The binder covered a patch on a HAD family phosphatase from Bacteroidales where a helix rich in lysine and arginine lay beside a partly nonpolar stretch of loops and short helical segments. The structures and outcomes described here all came from computational prediction, not measurement, and real binding may differ.

Target sequence: MSQKIKNILFDLGGVIISLNKQEALNRFTAIGFPNIEDYLGEFRQEGIFLEYEEGKISPEGFYKEFRKLCGNDNIAAEDIDNGWLGFLAGIPPYKFELLKELRKKYKVYLLSNTNPSVIKWASSEAFSPEGLPIQAYFDKCYLSFEIGHAKPDREIFDFILADSGMIPSETLFLDDGKANIEIGKEIGFETCLVDQTEDLRKVFTDRDLL

Starting minibinder, 65 residues: MREERERLFEEIEEEARELLYEAYRAIQDEFPDVLSEDEKFEVIAALYKAFREFVKELRRILLGE

Modelled complex:
């Protein structure tokens, strides 16, 4: 191995959290959002959904625009947030133990395209079987809406490199998005394109990192 | 008023959560070599549980639950 890995950089959705996009689409449709598929497309989010992910609108601003597009000012913020939680199919329990074991040897970071509604859930006791929030499992969480940029844009990667001091060639970047992996390669990360149906532990054992 | 009590509850909870995150940063980022990884986990867990008890008590006081 030409470089010693010192850092692990995890994506959240499709890597740690198993995703169910169709359930989220169904929930948003059920509360009255028209043409939700136009905003949550195969390759990227659009409109107010992308603005929310990039931190360009607040939760209150997102709810207001959501209600406006639905033509219904009375939709509860909780129902809108429950739409977002439709994405969350679960976290296989072994992944919490994996994160704790990796932290004994490496700095472990999160880099996620996400929004305040999902992170409210992740920052709660519902996140883990131990009743602990996501912040307990990572040395630092880098979130698109806090940084103001989303993957695969160069700007979010430039931010995390400057903030953390991590060296790309000493960092394994795990993501399920091909575009994100391609940018990671261009930057100089060691990369792994994750298949969420496979055992994540194998990524580390195959590389002699555990 | 109930509505204003709910707004106050939300405001205090949000501020307490920001303080919790500052404590996490101190433990994990500002003083990263002071505690072992097991000790960091124990302290973070203790902080979160204390935060949960605070929020529970705050809800009882302000909202009657």
């Amino acid at each position: 191995m030409s470089q010693k890995i010192k850092n692990i950089l995890f994506d959240l959705g499709g890597v740690i959290i198993s995703l169910n996009k169709q359930e989220a689409l169904n929930r948003f449709t059920a509360i009255g959002f028209p043409n939700i598929e136009d905003y949550l497309g195969e390759f990227r989010q659009e409109g107010i959904f992308l603005e929310y992910e990039e931190g360009k609108i607040s939760p209150e601003g997102f709810y207001k625009e959501f209600r406006k597009l639905c033509g219904n000012d009375n939709i509860a913020a909780e129902d809108i947030d429950n739409g977002w939680l439709g994405f969350l199919a679960g976290i296989p329990p072994y992944k919490f133990e994996l994160l704790k074991e990796l932290r004994k040897k490496y700095k472990v970071y999160l880099l996620s395209n996400t929004n305040p509604s999902v992170i409210k859930w992740a920052s709660s006791e519902a996140f883990s079987p131990e009743g602990l929030p996501i912040q307990a499992y990572f040395d630092k969480c880098y979130l698109s809406f806090e940084i103001g940029h989303a993957k695969p844009d160069r700007e979010i990667f430039d931010f995390i490199l400057a903030d953390s001091g991590m060296i790309p060639s000493e960092t394994l970047f795990l993501d399920d998005g091909k575009a994100n992996i391609e940018i990671g390669k261009e930057i100089g990360f060691e990369t792994c394109l994750v298949d969420q149906t496979e055992d994540l532990r194998k990524v580390f054992t195959d590389r002699d990192l555990l | 008023m109930r509505e204003e009590r709910e707004r106050l509850f939300e405001e205090i909870e949000e501020e307490a959560r920001e303080l919790l995150y500052e404590a996490y940063r101190a433990i994990q980022d500002e003083f990263p070599d002071v505690l072992s990884e097991d000790e960091k986990f124990e302290v973070i867990a203790a902080l979160y549980k204390a935060f949960r008890e605070f929020v529970k008590e705050l809800r009882r006081i302000l909202l009657g639950e």

The binder's first helix ran past target Ser123 and Gln135. Its second helix laid nonpolar side chains against target Leu132, Pro133, Ala136 and Tyr137, and charged ones near Arg103, Lys104 and Lys107. Each trial made one or more swaps in the best binder so far, called the template, and was compared with it.

## Trial 1: K40M+R52H

K40M+R52H was predicted to weaken binding. Binder Lys40 had sat near the like charges of target Arg103 and Lys107, while binder Arg52 had formed a salt bridge with target Glu125. The variant could not be placed reliably. A shorter, mostly neutral histidine would probably forfeit that bridge, but either swap could have been responsible.

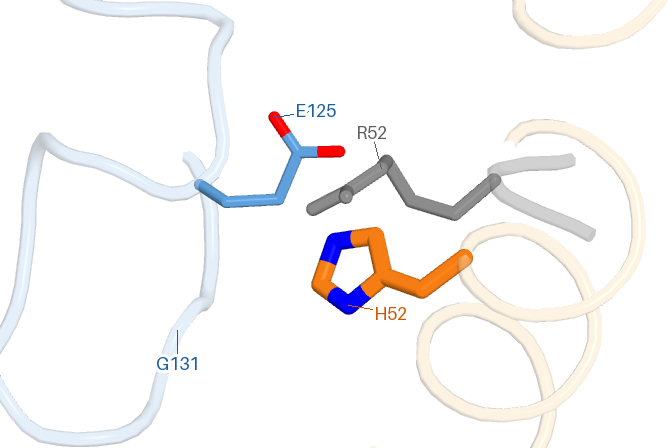
R52H near target Glu125 and Gly131, with the old side chain gray, the new one orange and target residues blue. Throughout, dashed lines are the polar contacts of just the one model drawn; the text counts only contacts that most of the models share.

## Trial 2: Y21L+Y48W

Y21L+Y48W was expected to enhance affinity, and the variant became the template. Binder Trp48 kept the tyrosine's contacts with target Ser124, Glu125, Leu132 and Pro133, but hydrogen-bonded to the Gly131 backbone instead of to Glu125. Binder Leu21 still rested against target Gln135, without the old hydrogen bond to Ser123. Binder Tyr24 drew back from target Gln135, and binder Gln28 lost its bonds to the target backbone. The broader indole may have suited the loop well enough to offset these losses, although neither swap was tested alone.

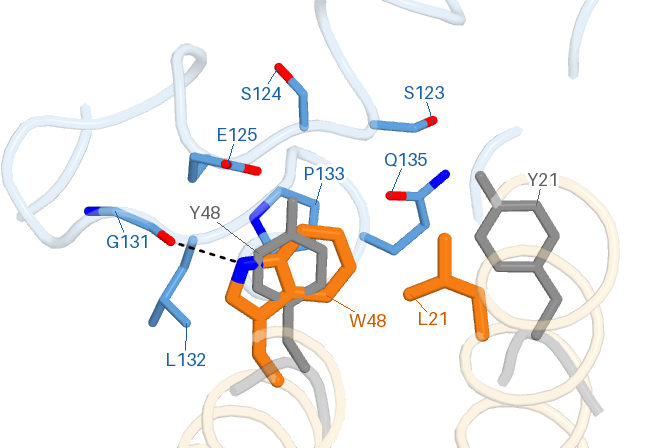
Y21L+Y48W among target Ser123, Glu125, Gly131, Leu132, Pro133 and Gln135.

## Trial 3: R25W+E37Y

With R25W+E37Y, the design ranked worse. Binder Arg25 had touched target Lys140, and binder Glu37 had lain against target Arg103 and Lys104, forming a salt bridge with the arginine. No dependable complex emerged, so poor accommodation of either aromatic ring remained only a possibility.

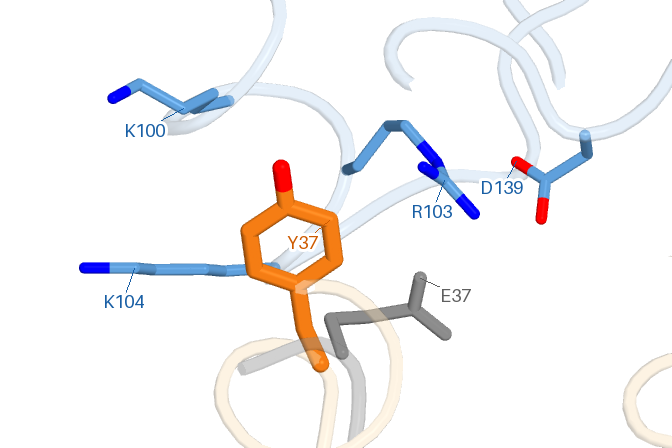
E37Y beside target Lys100, Arg103, Lys104 and Asp139.

## Trial 4: E37K

E37K was expected to reduce affinity sharply. The swap put a positive charge where binder Glu37 had paired with target Arg103, next to Lys104. Repulsion from this basic helix was a likely cause, though the new geometry was too uncertain to confirm it.

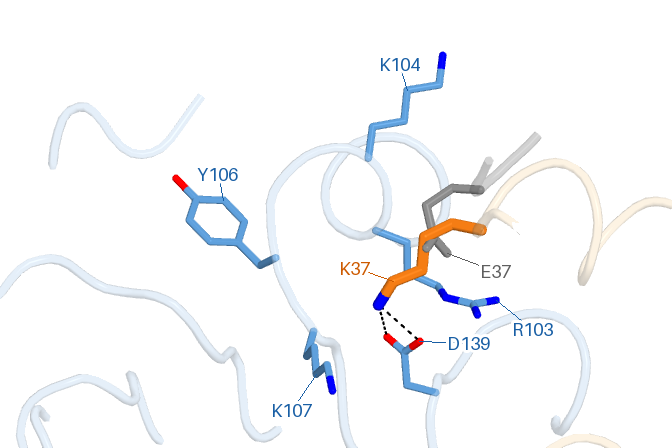
E37K with target Arg103, Lys104, Lys107 and Asp139.

## Trial 5: R17T+F41R

The R17T+F41R variant was expected to be a much weaker binder. Binder Arg17 had hydrogen-bonded to the backbone of target Ser123, and binder Phe41 had nestled among target Lys100, Glu130, Leu132 and Tyr137. The variant had no well-defined placement. A charged arginine plausibly suited that partly nonpolar site poorly, but shortening residue 17 may also have contributed.

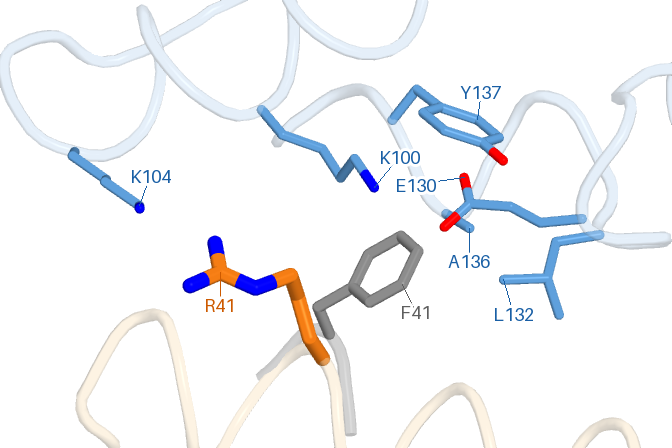
F41R, overlaid on the template's pose, among target Lys100, Glu130, Leu132 and Tyr137.

## Trial 6: Y24F+E37D

Y24F+E37D ranked far worse. Binder Tyr24 had only grazed target Arg103 and Gln135, whereas binder Glu37 had stretched along target Arg103 and Lys104. Aspartate kept the charge but offered less reach and less nonpolar surface. That may have mattered, but with no trustworthy structure and the tyrosine hydroxyl also gone, the cause stayed open.

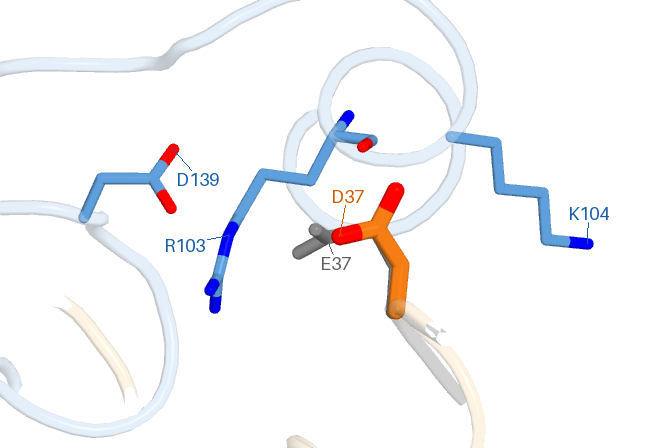
E37D next to target Arg103, Lys104 and Asp139.

## Trial 7: Q28R

Q28R was predicted to weaken binding. Binder Gln28, on the first helix, had hydrogen-bonded to target Arg103, and the arginine bonded to the backbone of target Asp139 instead. Although some like-charge encounters eased elsewhere, a neutral amide was perhaps the better neighbour for this basic surface.

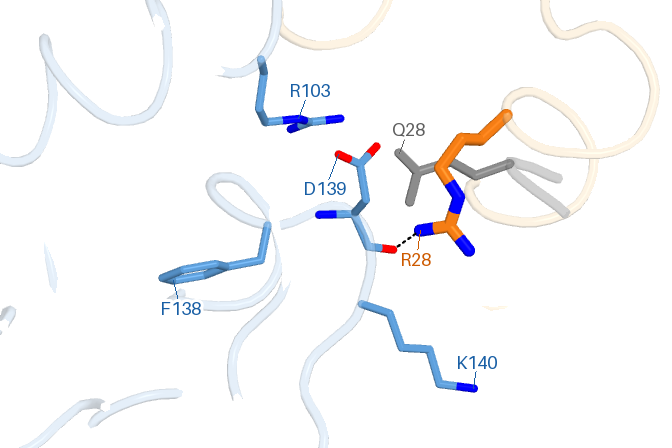
Q28R near target Arg103, Phe138, Asp139 and Lys140.

## Trial 8: D38G

D38G was expected to reduce affinity greatly. Binder Asp38 had formed a salt bridge with target Lys104, and without it the prediction settled on no reliable arrangement. Glycine also tends to destabilize helices, so both the lost charge pair and a looser second helix may have counted.

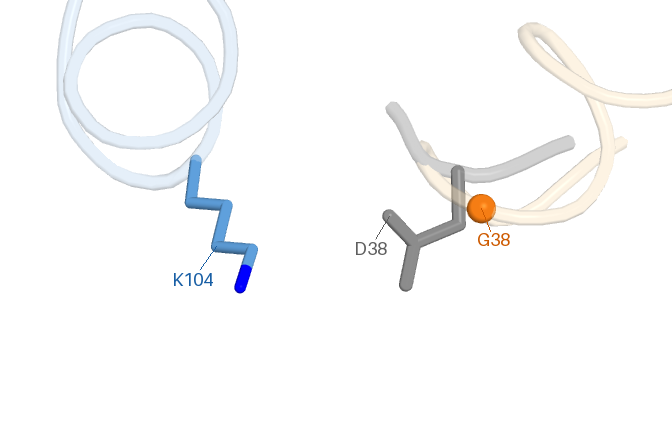
D38G opposite target Lys104.

## Trial 9: L8A+R25Q

L8A+R25Q was predicted to strengthen binding, and both swaps were carried forward. Binder Gln25 stayed against target Lys140, shed the like-charge pairing of Arg25, and added a hydrogen bond to the backbone of target Asp139. Binder residue 8 made no persistent target contact before or after. R25Q was thus the likelier contributor, although it was not isolated.

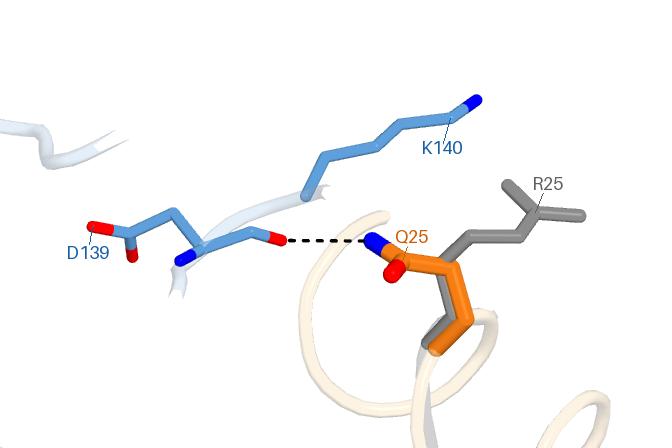
R25Q beside target Asp139 and Lys140.

## Trial 10: E37I

E37I was expected to leave affinity about unchanged, and the template was kept. Binder Ile37 still lay against target Arg103 and Lys104. It lost the salt bridge to Arg103, but also the unfavorable charge near target Asp139. Contact with the long aliphatic stems of the basic residues could apparently stand in for charge pairing.

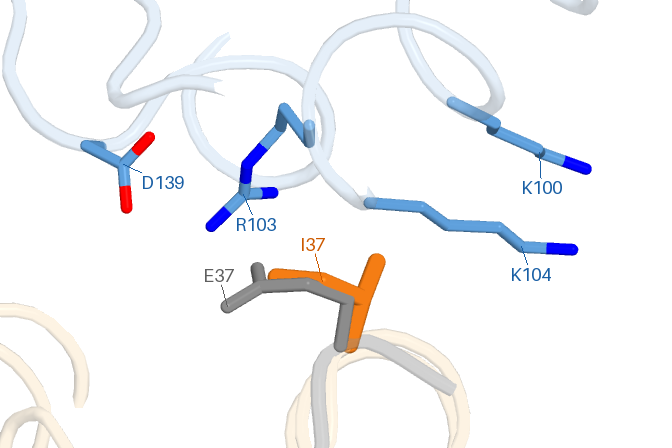
E37I with target Lys100, Arg103, Lys104 and Asp139.

## Trial 11: I44Y

I44Y ranked far worse than the template. Binder Ile44 had rested on target Ala136, and the tyrosine reached Pro133 and Gln135 as well. However, binder Arg17 and Gln25 lost their packing against target Ser123 and Lys140, respectively. The larger ring may have nudged the first helix out of position.

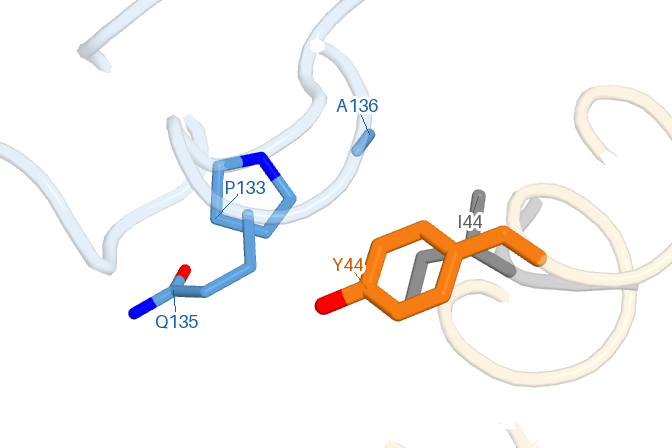
I44Y against target Pro133, Gln135 and Ala136.

## Trial 12: Q28N+I44Y

Q28N+I44Y was expected to give a weaker binder. Binder Asn28 kept the hydrogen bond to target Arg103 and added one to the Asp139 backbone, while binder Tyr44 touched only target Ala136. Binder Arg17 traded packing on target Ser123 for a backbone hydrogen bond, and binder Tyr24 met target Gln135. The setback was milder than with I44Y alone, suggesting that asparagine partly compensated for the bulky ring.

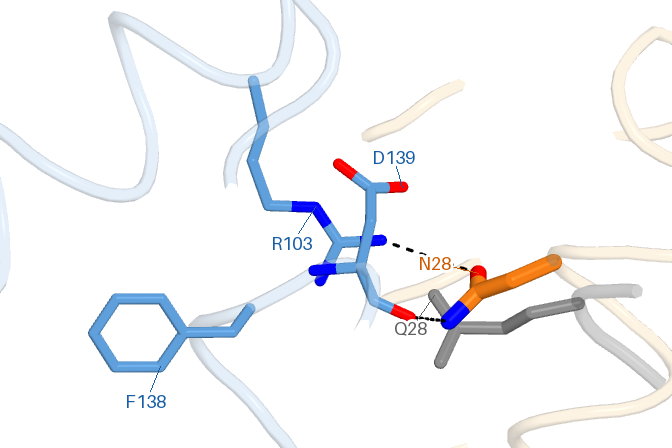
Q28N near target Arg103, Phe138 and Asp139.

## Trial 13: L21F+W48Y

L21F+W48Y was predicted to weaken binding substantially. The restored binder Tyr48 hydrogen-bonded to target Glu125 again, but lacked tryptophan's contact with Leu132 and its bond to the Gly131 backbone. Binder Phe21 touched target Ser123 as well as Gln135, and binder Glu37 lost contact with target Lys104. As in trial 2, the pairing of Leu21 with Trp48 was preferred, with their separate shares unresolved.

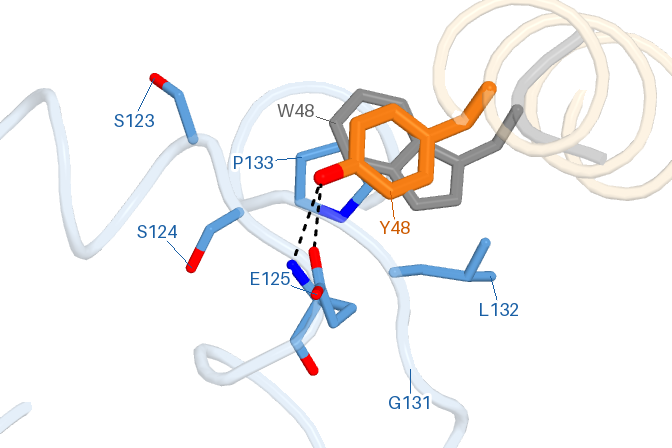
W48Y among target Ser124, Glu125, Gly131, Leu132 and Pro133.

## Trial 14: Q25E+K40Q

The design carrying Q25E+K40Q ranked far worse. Binder Gln25 had engaged target Asp139 and Lys140, and binder Lys40 had been close to target Arg103 and Lys107. Both swaps looked compatible with the nearby positive charges, yet no credible complex resulted. Binder Glu25 may have been repelled by target Asp139, but the contacts gave no firm explanation.

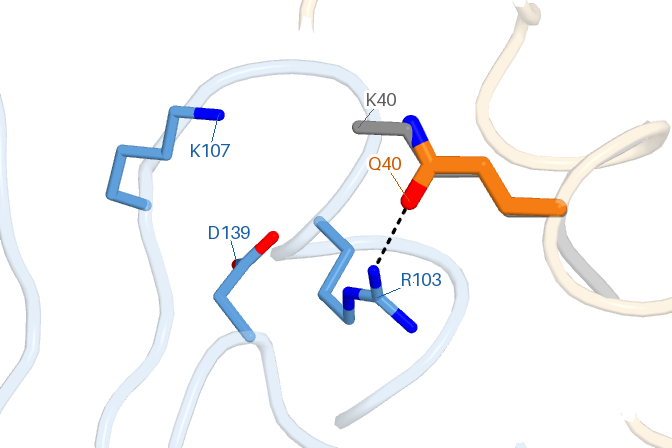
K40Q beside target Arg103, Lys107 and Asp139.

## Trial 15: L21E+F41D

L21E+F41D was expected to reduce affinity severely. Binder Leu21 had leaned on target Gln135, and binder Phe41 had filled the site by target Leu132 and Tyr137. The variant's position was uncertain. Burying carboxylates in place of nonpolar groups was probably costly, especially near target Glu130, though the swaps could not be judged separately.

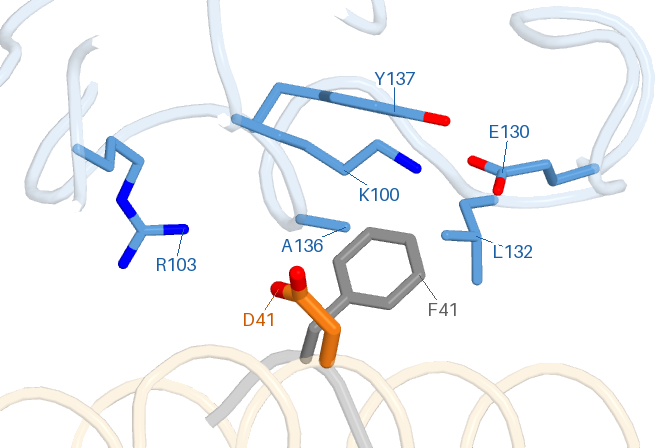
F41D among target Lys100, Glu130, Leu132 and Tyr137.

## Trial 16: L20V

L20V ranked better and was adopted into the template. Neither leucine nor valine at this first-helix position made lasting contact with the target, but binder Arg17 regained its hydrogen bond to the backbone of target Ser123. The smaller side chain may have adjusted the binder's internal packing, an indirect effect that the contacts could not establish.

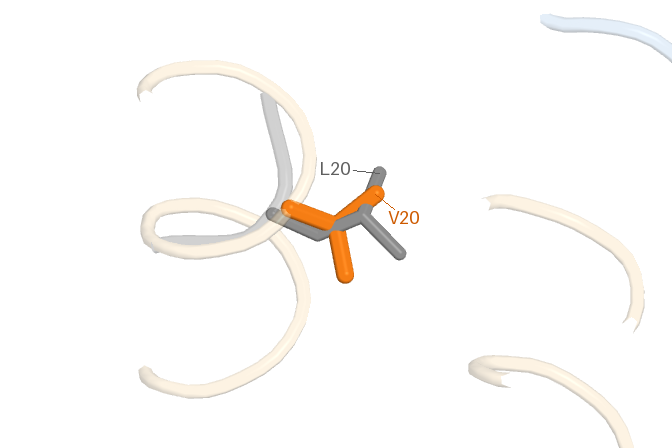
L20V, with no target residue close enough to be drawn.

## The resulting design

The best design came from trial 16 and carried L8A+L20V+Y21L+R25Q+Y48W. It ranked far better than the starting binder, and its interface was predicted with confidence.

Final sequence: MREERERAFEEIEEEARELVLEAYQAIQDEFPDVLSEDEKFEVIAALWKAFREFVKELRRILLGE

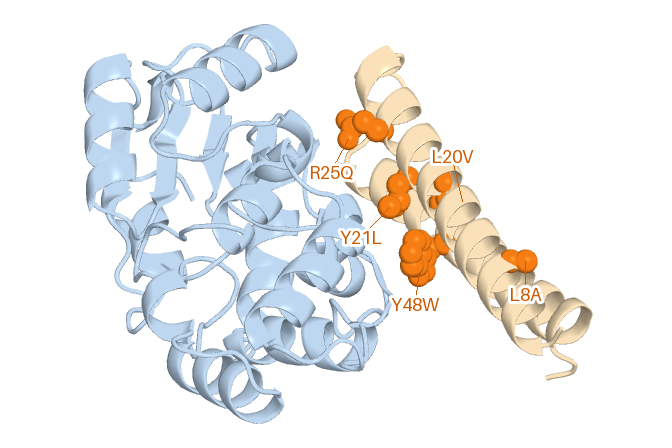
The whole final complex, with the target pale blue, the binder pale orange and side chains that differ from the start as orange spheres.

## What the predictions favored

The predictions favored a nonpolar face on the binder's second helix: Phe41 by target Leu132 and Tyr137, Ile44 on target Ala136, Ala45 on target Leu132, and Trp48 across the target loop, bonded to the Gly131 backbone. Toward the basic helix, they favored an acidic binder Asp38 opposite target Lys104, and either glutamate or isoleucine at binder position 37.

On the first helix, the preferred design set Leu21 against target Gln135 and used neutral amides, Gln25 and Gln28, to hydrogen-bond with the target's Asp139 backbone and Arg103. Binder Arg17 reached target Ser123, and binder Val20 appeared to help indirectly.

The clearest things to avoid in the binder were positive charge at 28 or 37, glycine at 38 and a bulky tyrosine at 44. Charged residues at 21 or 41, aspartate or tyrosine at 37, and replacement of Lys40 were also disfavored, though only in combination with other swaps.